The target is a DUF1956 domain-containing protein from Alphaproteobacteria.

Target sequence: MNETKPSPRDKRPERGDATRDRLLAAAIDVFGRYGFDATTTRALADAAEVNLQAIGYHFGGKEGLYLAAADHIAQSVASHVGTVRDRLEERIAQAAGADGGLSTADAEAMLGDILAALAGLFTSRQSEAWVRFMVREQMAPTEAFERVYTNAMKPILEVVGRLVGHLLDEEPASEHVRLRALSLVGGLLVLRVAQGAVEAHLGWKTFGTRETDAVQHLARELAASVVRERARP

Starting minibinder sequence: MTELEELKEIAAPIASLFQGEEDQSEFLEQVDDYEDNIDFITENLYESLDILLDISDDKEYVEKLYDELDAIVEKYS

Predicted structure:
Amino acid sequence: MNETKPSPRDKRPERGDATRDRLLAAAIDVFGRYGFDATTTRALADAAEVNLQAIGYHFGGKEGLYLAAADHIAQSVASHVGTVRDRLEERIAQAAGADGGLSTADAEAMLGDILAALAGLFTSRQSEAWVRFMVREQMAPTEAFERVYTNAMKPILEVVGRLVGHLLDEEPASEHVRLRALSLVGGLLVLRVAQGAVEAHLGWKTFGTRETDAVQHLARELAASVVRERARP
Amino acid sequence: MTELEELKEIAAPIASLFQGEEDQSEFLEQVDDYEDNIDFITENLYESLDILLDISDDKEYVEKLYDELDAIVEKYS
Repeated sequence: MNETKPSPRDKRPERGDATRDRLLAAAIDVFGRYGFDATTTRALADAAEVNLQAIGYHFGGKEGLYLAAADHIAQSVASHVGTVRDRLEERIAQAAGADGGLSTADAEAMLGDILAALAGLFTSRQSEAWVRFMVREQMAPTEAFERVYTNAMKPILEVVGRLVGHLLDEEPASEHVRLRALSLVGGLLVLRVAQGAVEAHLGWKTFGTRETDAVQHLARELAASVVRERARP
Repeated sequence: MTELEELKEIAAPIASLFQGEEDQSEFLEQVDDYEDNIDFITENLYESLDILLDISDDKEYVEKLYDELDAIVEKYS
């Protein structure tokens, strides 16, 4: 028996985990670029630099990997903004029990915080592939869209809607508040989607620190504009 | 015999354990596309054996191939 040293077999559990992670990242990129129908399992395996049979084994095939990519996007969004969202929900709940409720100034600051967090997410390099995948899904929604909406987009829009509803003195569930919430988030998201217009009009080739700071500043201005647009009944 | 030649030689019996000629030929084509990249070929072969260890009806033969791959890797390490 030779002296003890780690063998490649000892890495089997870690290798399987790494393979799944590489496939998920590659799937988001490749499906976003080419769409579901034009993407082959061989193209996915090549992009991920993994064994071809891994797709069938870990995900049940191309369809399973597509849905897992959507689930991965939802989890990644939750990881990026979930701490901020959860903190804001706690503050809202605490204010509901307090004398006087949530002040206009506090609601505006909280709305600015979540919109700035979203601005940071949408300008991040990581989000480029996620947004490309999701633009394709929004144009022709499937079960993949429903998973990302339910598990990531809806909870975020509900927090934004509660704050917008408070600032406008309107029910969060009203169509007007839901439309305003969607518009605020969409206005920040468009800067990632419309990359050609952003480069042509602003001269921004990438979102470095300066560009990200500018978009986060815009996010806070958008929150302030809800207060200024507060209409009389 | 070279390390590359031994790795490509063991790919054939590994391929035979996957069901269907298309899956077998695509696996072998993927290995060939790595050309002389020893690390990519080796990792691919281990990934295939990890899967086969779980799904194959002939787990004893899979373990034998796993031992053979381990021996190739150790011989040239």

Every structure and effect described here is a computer prediction, not a measurement.

Round 1 gives the binder lysine in place of Glu3, which has no lasting target contact, and aspartate in place of Glu26, which rests against target Leu52. The pair is computed to be about neutral, and the starting design remains the parent sequence. Lys3 finds no steady partner, while Asp26 still reaches target Leu52, suggesting that this contact tolerates a shorter acid.

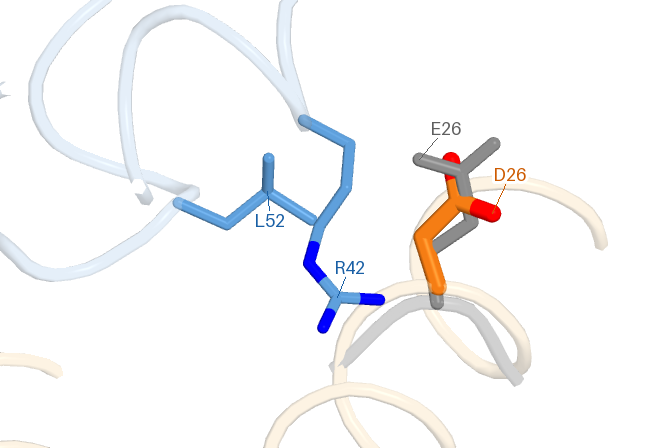
Aspartate (orange) in place of binder Glu26 (gray), with target Arg42 and Leu52 (blue). Only one of the repeated predictions is pictured each time, with dashes for its possible hydrogen bonds; the text goes by what most predictions agree on, which may be fewer bonds.

Round 2 puts histidine in place of Phe18, lysine in place of Glu26 and leucine in place of Phe27. Phe18, in a binder loop, lies against target Gln53; in helix 2, Glu26 meets target Leu52 and Phe27 grazes target Asn51, Leu52 and Gln53. The result is computed to be strongly unfavorable and is discarded. No reliable binding arrangement emerges, so the loss of two phenyl rings and the charge reversal are both possible causes.

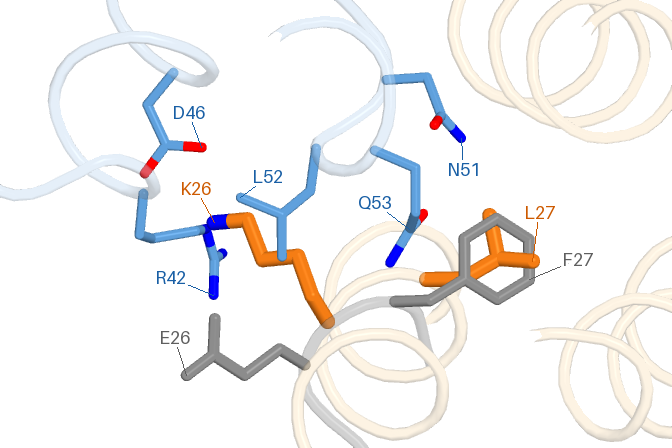
Lysine in place of Glu26 and leucine in place of Phe27, overlaid on the parent's pose near target Arg42, Asn51, Leu52 and Gln53.

Round 3 alters binder helix 3, with tryptophan in place of Tyr46, which touches target Pro8 and Arg15, and tyrosine in place of Ile51, which sits against target Gln53 and Tyr57. Together they are computed to be highly unfavorable, and neither is kept. The variant cannot be placed with confidence. Both side chains grow, so crowding at either site is plausible.

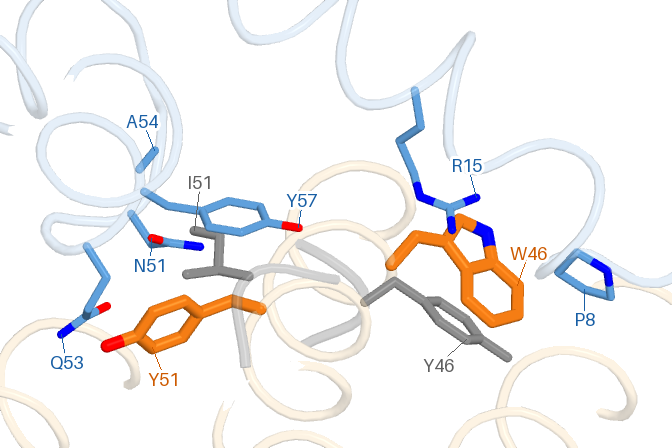
Tyrosine in place of Ile51 and tryptophan in place of Tyr46, with target Pro8, Arg15, Gln53 and Tyr57.

Round 4 tries phenylalanine in place of Gln30 and glutamate in place of Asp70. Gln30 leans on target Arg42 and hydrogen bonds to the target backbone at Val50 and Leu52, while Asp70 forms a salt bridge with target Arg9. Computed to be unfavorable, the pair is dropped. The new contacts are uncertain, but a phenyl ring cannot reproduce an amide's hydrogen bonds. That seems a likelier cause than lengthening an acid, though the two are not separated.

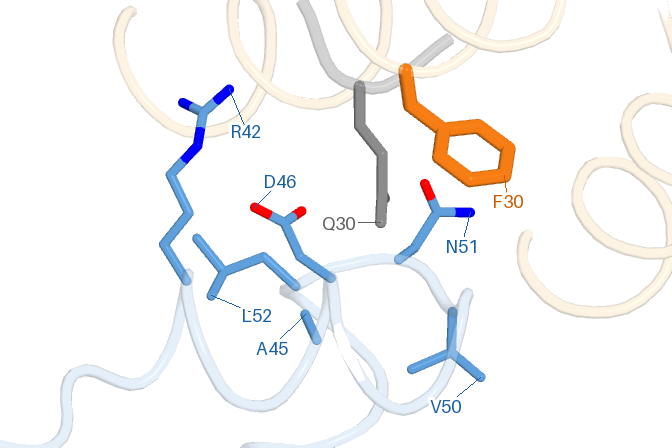
Phenylalanine in place of Gln30, with target Arg42, Asp46, Val50 and Leu52.

Round 5 makes a single mutation, alanine in place of Ile51, the residue that meets target Gln53 and Tyr57. This alone is computed to be strongly unfavorable, and isoleucine stays. The binder no longer has a well-defined position on the target. A methyl group probably cannot fill the space that isoleucine occupies; read with round 3, this suggests a site with a narrow tolerance for size.

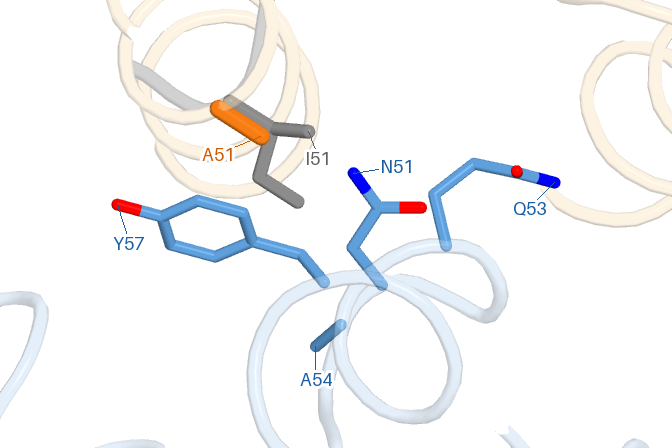
Alanine in place of Ile51, with target Asn51, Gln53, Ala54 and Tyr57.

Round 6 introduces lysine in place of Glu43, which lies along target Arg15, and aspartate in place of Glu74, which hydrogen bonds to target Asn2. The change is computed to be unfavorable, and the parent sequence stands. Lys43 brings a positive charge close to target Arg22, Asp74 has no stable contact, and binder Tyr46 shifts from target Pro8 and Arg15 to Arg12. Repulsion is a reasonable explanation, although the lost hydrogen bond may contribute.

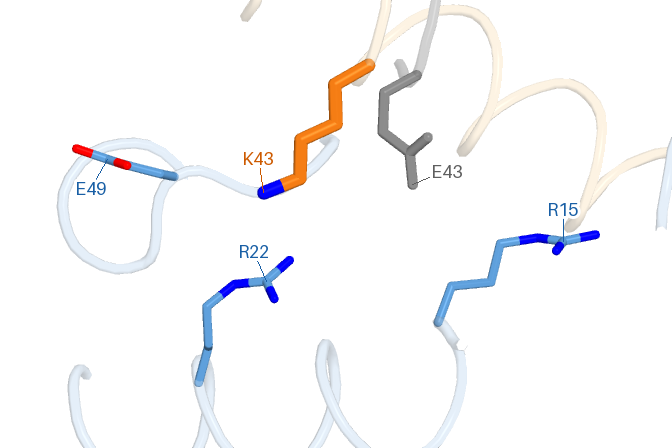
Lysine in place of Glu43, with target Arg15, Arg22 and Glu49.

Round 7 combines asparagine in place of Gln30, serine in place of Ile51 and glycine in place of Asp54. Gln30 bonds to the target backbone, Ile51 covers target Gln53 and Tyr57, and Asp54 touches and hydrogen bonds to the same tyrosine. The set is computed to be very unfavorable and is left behind. No dependable complex is predicted. Shrinking Ile51 could suffice, as in round 5, but the shorter amide and a helix-weakening glycine may add to the cost.

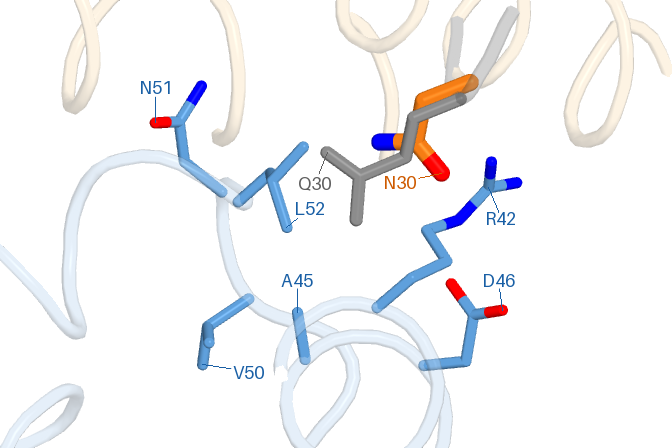
Asparagine in place of Gln30, overlaid on the parent's pose near target Arg42, Asp46, Val50 and Leu52.

Round 8 puts isoleucine in place of Val31, a helix 2 residue without persistent target contact. The mutation is computed to be favorable and enters the parent sequence. Ile31 makes no steady contact either, so its contacts do not explain the gain. The extra carbon may improve packing within the binder.

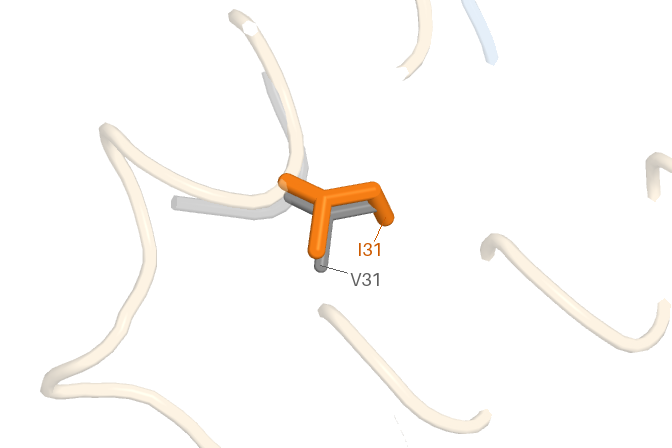
Isoleucine in place of Val31, with no target residue near enough to draw.

Round 9 has glutamate in place of Phe27, which brushes target Asn51, Leu52 and Gln53, and aspartate in place of Glu63, a salt bridge partner of target Arg9. The computed effect is roughly neutral, and the pair is not adopted. Glu27 hydrogen bonds to target Asn51, Asp63 makes a backbone hydrogen bond with target Arg9, and binder Asp70 loses its salt bridge to that arginine. The new bonds may roughly offset the lost ion pairs.

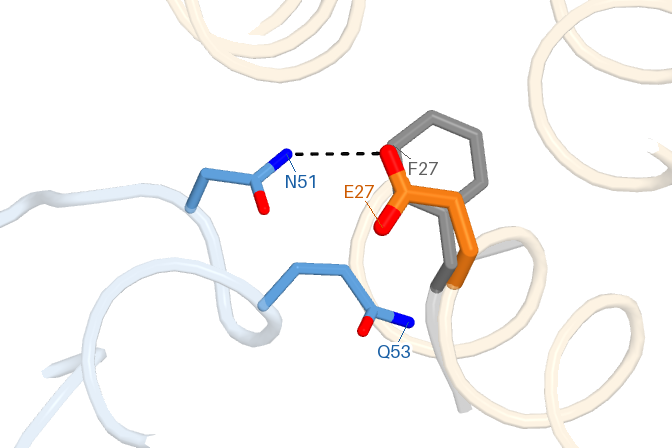
Glutamate in place of Phe27, with target Asn51 and Gln53.

Round 10 brings methionine in place of Phe40, arginine in place of Glu43 and glycine in place of Ile55. Phe40 rests on target Glu49, Glu43 now only skims target Arg15, and Ile55 contacts target Tyr57. These mutations are computed to be strongly unfavorable, and none is retained. The binder's placement is uncertain. As in round 6, a positive charge at position 43 may repel the target's arginines, but lost packing at the other two sites could matter as much.

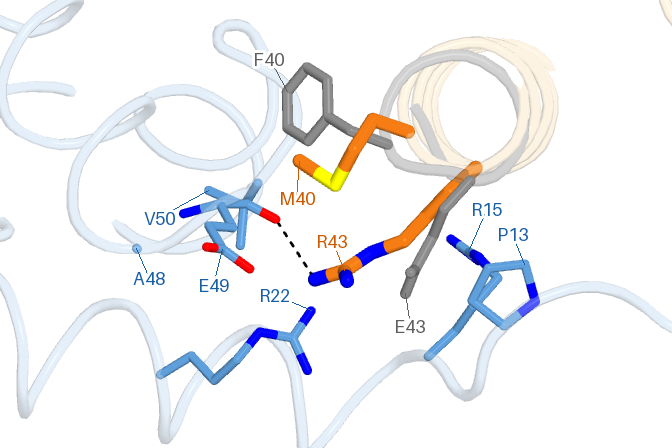
Arginine in place of Glu43 and methionine in place of Phe40, with target Arg15, Arg22 and Glu49.

Round 11 uses aspartate in place of Glu26, glutamine in place of Glu47 and alanine in place of Ser48. Glu26 touches target Leu52, and Ser48 hydrogen bonds to target Asn51. Glu47 lies against target Arg15 and Asn51, pairs with target Arg22, and hydrogen bonds to target Thr19 and the Asn51 backbone. The trio is computed to be favorable and is carried forward.

Gln47 gives up the salt bridge and, in this model, the bond to target Thr19, but keeps the backbone bond and adds contact with target Val50. Asp26 still meets target Leu52, and Ala48 only grazes target Asn51. Binder Phe27 now settles against that asparagine, and Ile51 reaches target Ala54. A closer fit around the target loop may outweigh the lost polar contacts. Since Asp26 belonged to a neutral pair in round 1, positions 47 and 48 are the likelier contributors.

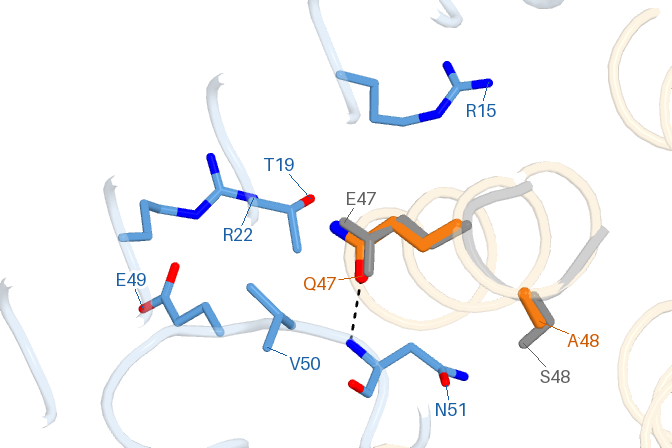
Glutamine in place of Glu47 and alanine in place of Ser48, with target Arg15, Thr19, Arg22, Val50 and Asn51.

Round 12 tests methionine in place of Asp23, which has a backbone hydrogen bond with target Gln53. It is computed to make little difference, so aspartate remains. Met23 lies against target Leu52, which binder Asp26 no longer contacts. Binder Glu29 gains a salt bridge with target Arg42, while Tyr34 loses its hydrogen bond to target Asp46. The exchange appears about even.

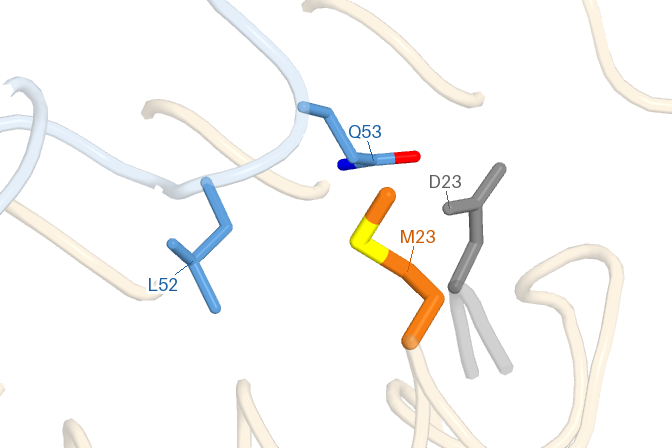
Methionine in place of Asp23, with target Leu52 and Gln53.

Round 13 sets serine in place of Asp26, serine in place of Gln30 and phenylalanine in place of Gln47. Asp26 touches target Leu52, the two glutamines between them bond to the target backbone from Val50 to Leu52, and Gln30 also bonds to target Asp46. The combination is computed to be highly unfavorable and is rejected. Its contacts cannot be read reliably. Serine is probably too short to reach the backbone, and phenylalanine lacks the polar atoms, so both anchors may be lost at once.

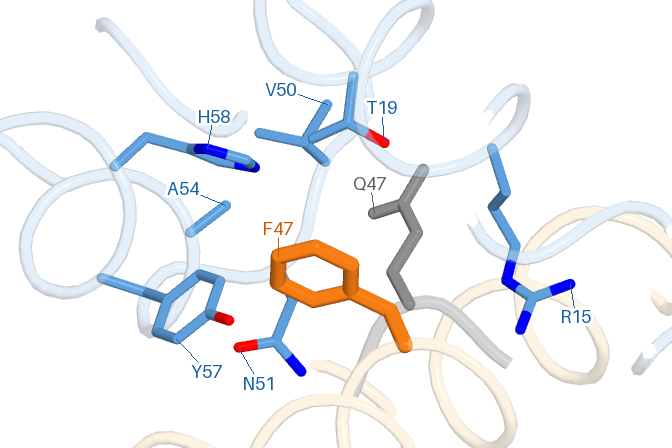
Phenylalanine in place of Gln47, with target Arg15, Thr19, Val50 and Asn51.

Round 14 puts histidine in place of Tyr34, which touches and hydrogen bonds to target Asp46, and aspartate in place of Glu63, which pairs with target Arg9. Computed to be favorable, this variant becomes the parent sequence. His34 only brushes target Arg42 and Asp46, while neighboring binder Asp33 gains packing against that arginine. Asp63 holds target Arg9 through both a salt bridge and a backbone hydrogen bond. Either site could account for the gain, although Asp63 brought no net benefit alongside Glu27 in round 9, where it lacked the salt bridge.

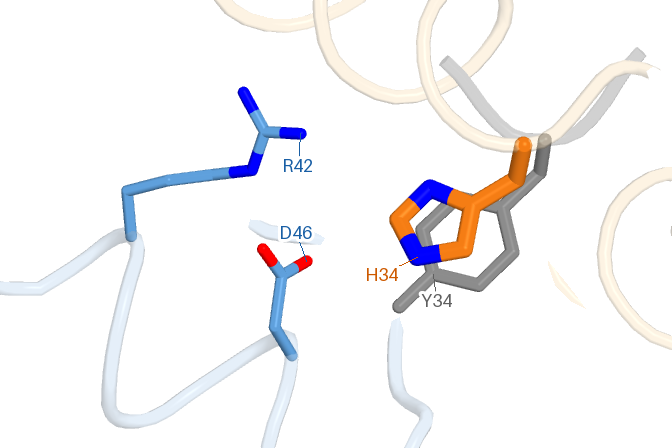
Histidine in place of Tyr34, with target Arg42 and Asp46.

Round 15 introduces aspartate in place of Ser25, which has no regular partner on the target. The mutation is computed to be essentially neutral and is not kept. Asp25 likewise stays out of steady contact, which probably explains why the added charge matters little.

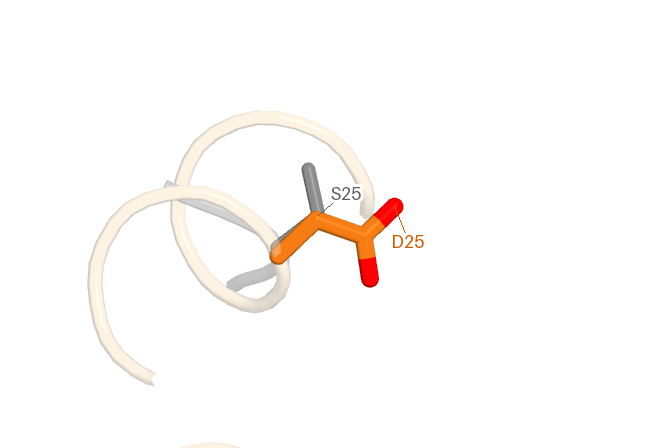
Aspartate in place of Ser25, with no target residue near enough to draw.

The best design is the one from round 14, carrying Asp26, Ile31, His34, Gln47, Ala48 and Asp63. It is computed to be far more favorable than the start, and its interface is predicted with confidence.

Final sequence: MTELEELKEIAAPIASLFQGEEDQSDFLEQIDDHEDNIDFITENLYQALDILLDISDDKEYVDKLYDELDAIVEKYS

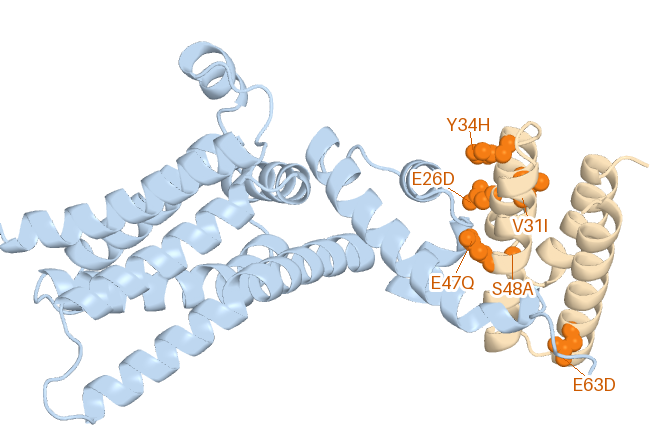
The final complex, with the target pale blue, the binder pale orange and the side chains that differ from the start as orange spheres.

The predictions favor a binder that grips the target backbone from Val50 to Leu52 with long polar side chains, here Gln30 and Gln47, with Phe27 and Asn44 against target Asn51 and a small Ala48 nearby. The clearest single preference is for a medium-sized hydrophobic residue at binder position 51, where isoleucine covers target Gln53, Ala54 and Tyr57, joined at that tyrosine by binder Asp54 and Ile55. Acids suit the surrounding arginines: Asp33 for target Arg42, Asp50 for target Arg12 and Arg15, and Asp63 and Asp67 for target Arg9. Away from direct contact, isoleucine is preferred to valine at binder position 31, while positions 23, 25 and 26 allow some variation.

Above all, the predictions argue against shrinking Ile51. On the weaker evidence of combined mutations, they also disfavor bulkier rings at binder positions 46 and 51, positive charge at 43, short or aromatic replacements for Gln30, phenylalanine at 47, and glycine at 54 or 55.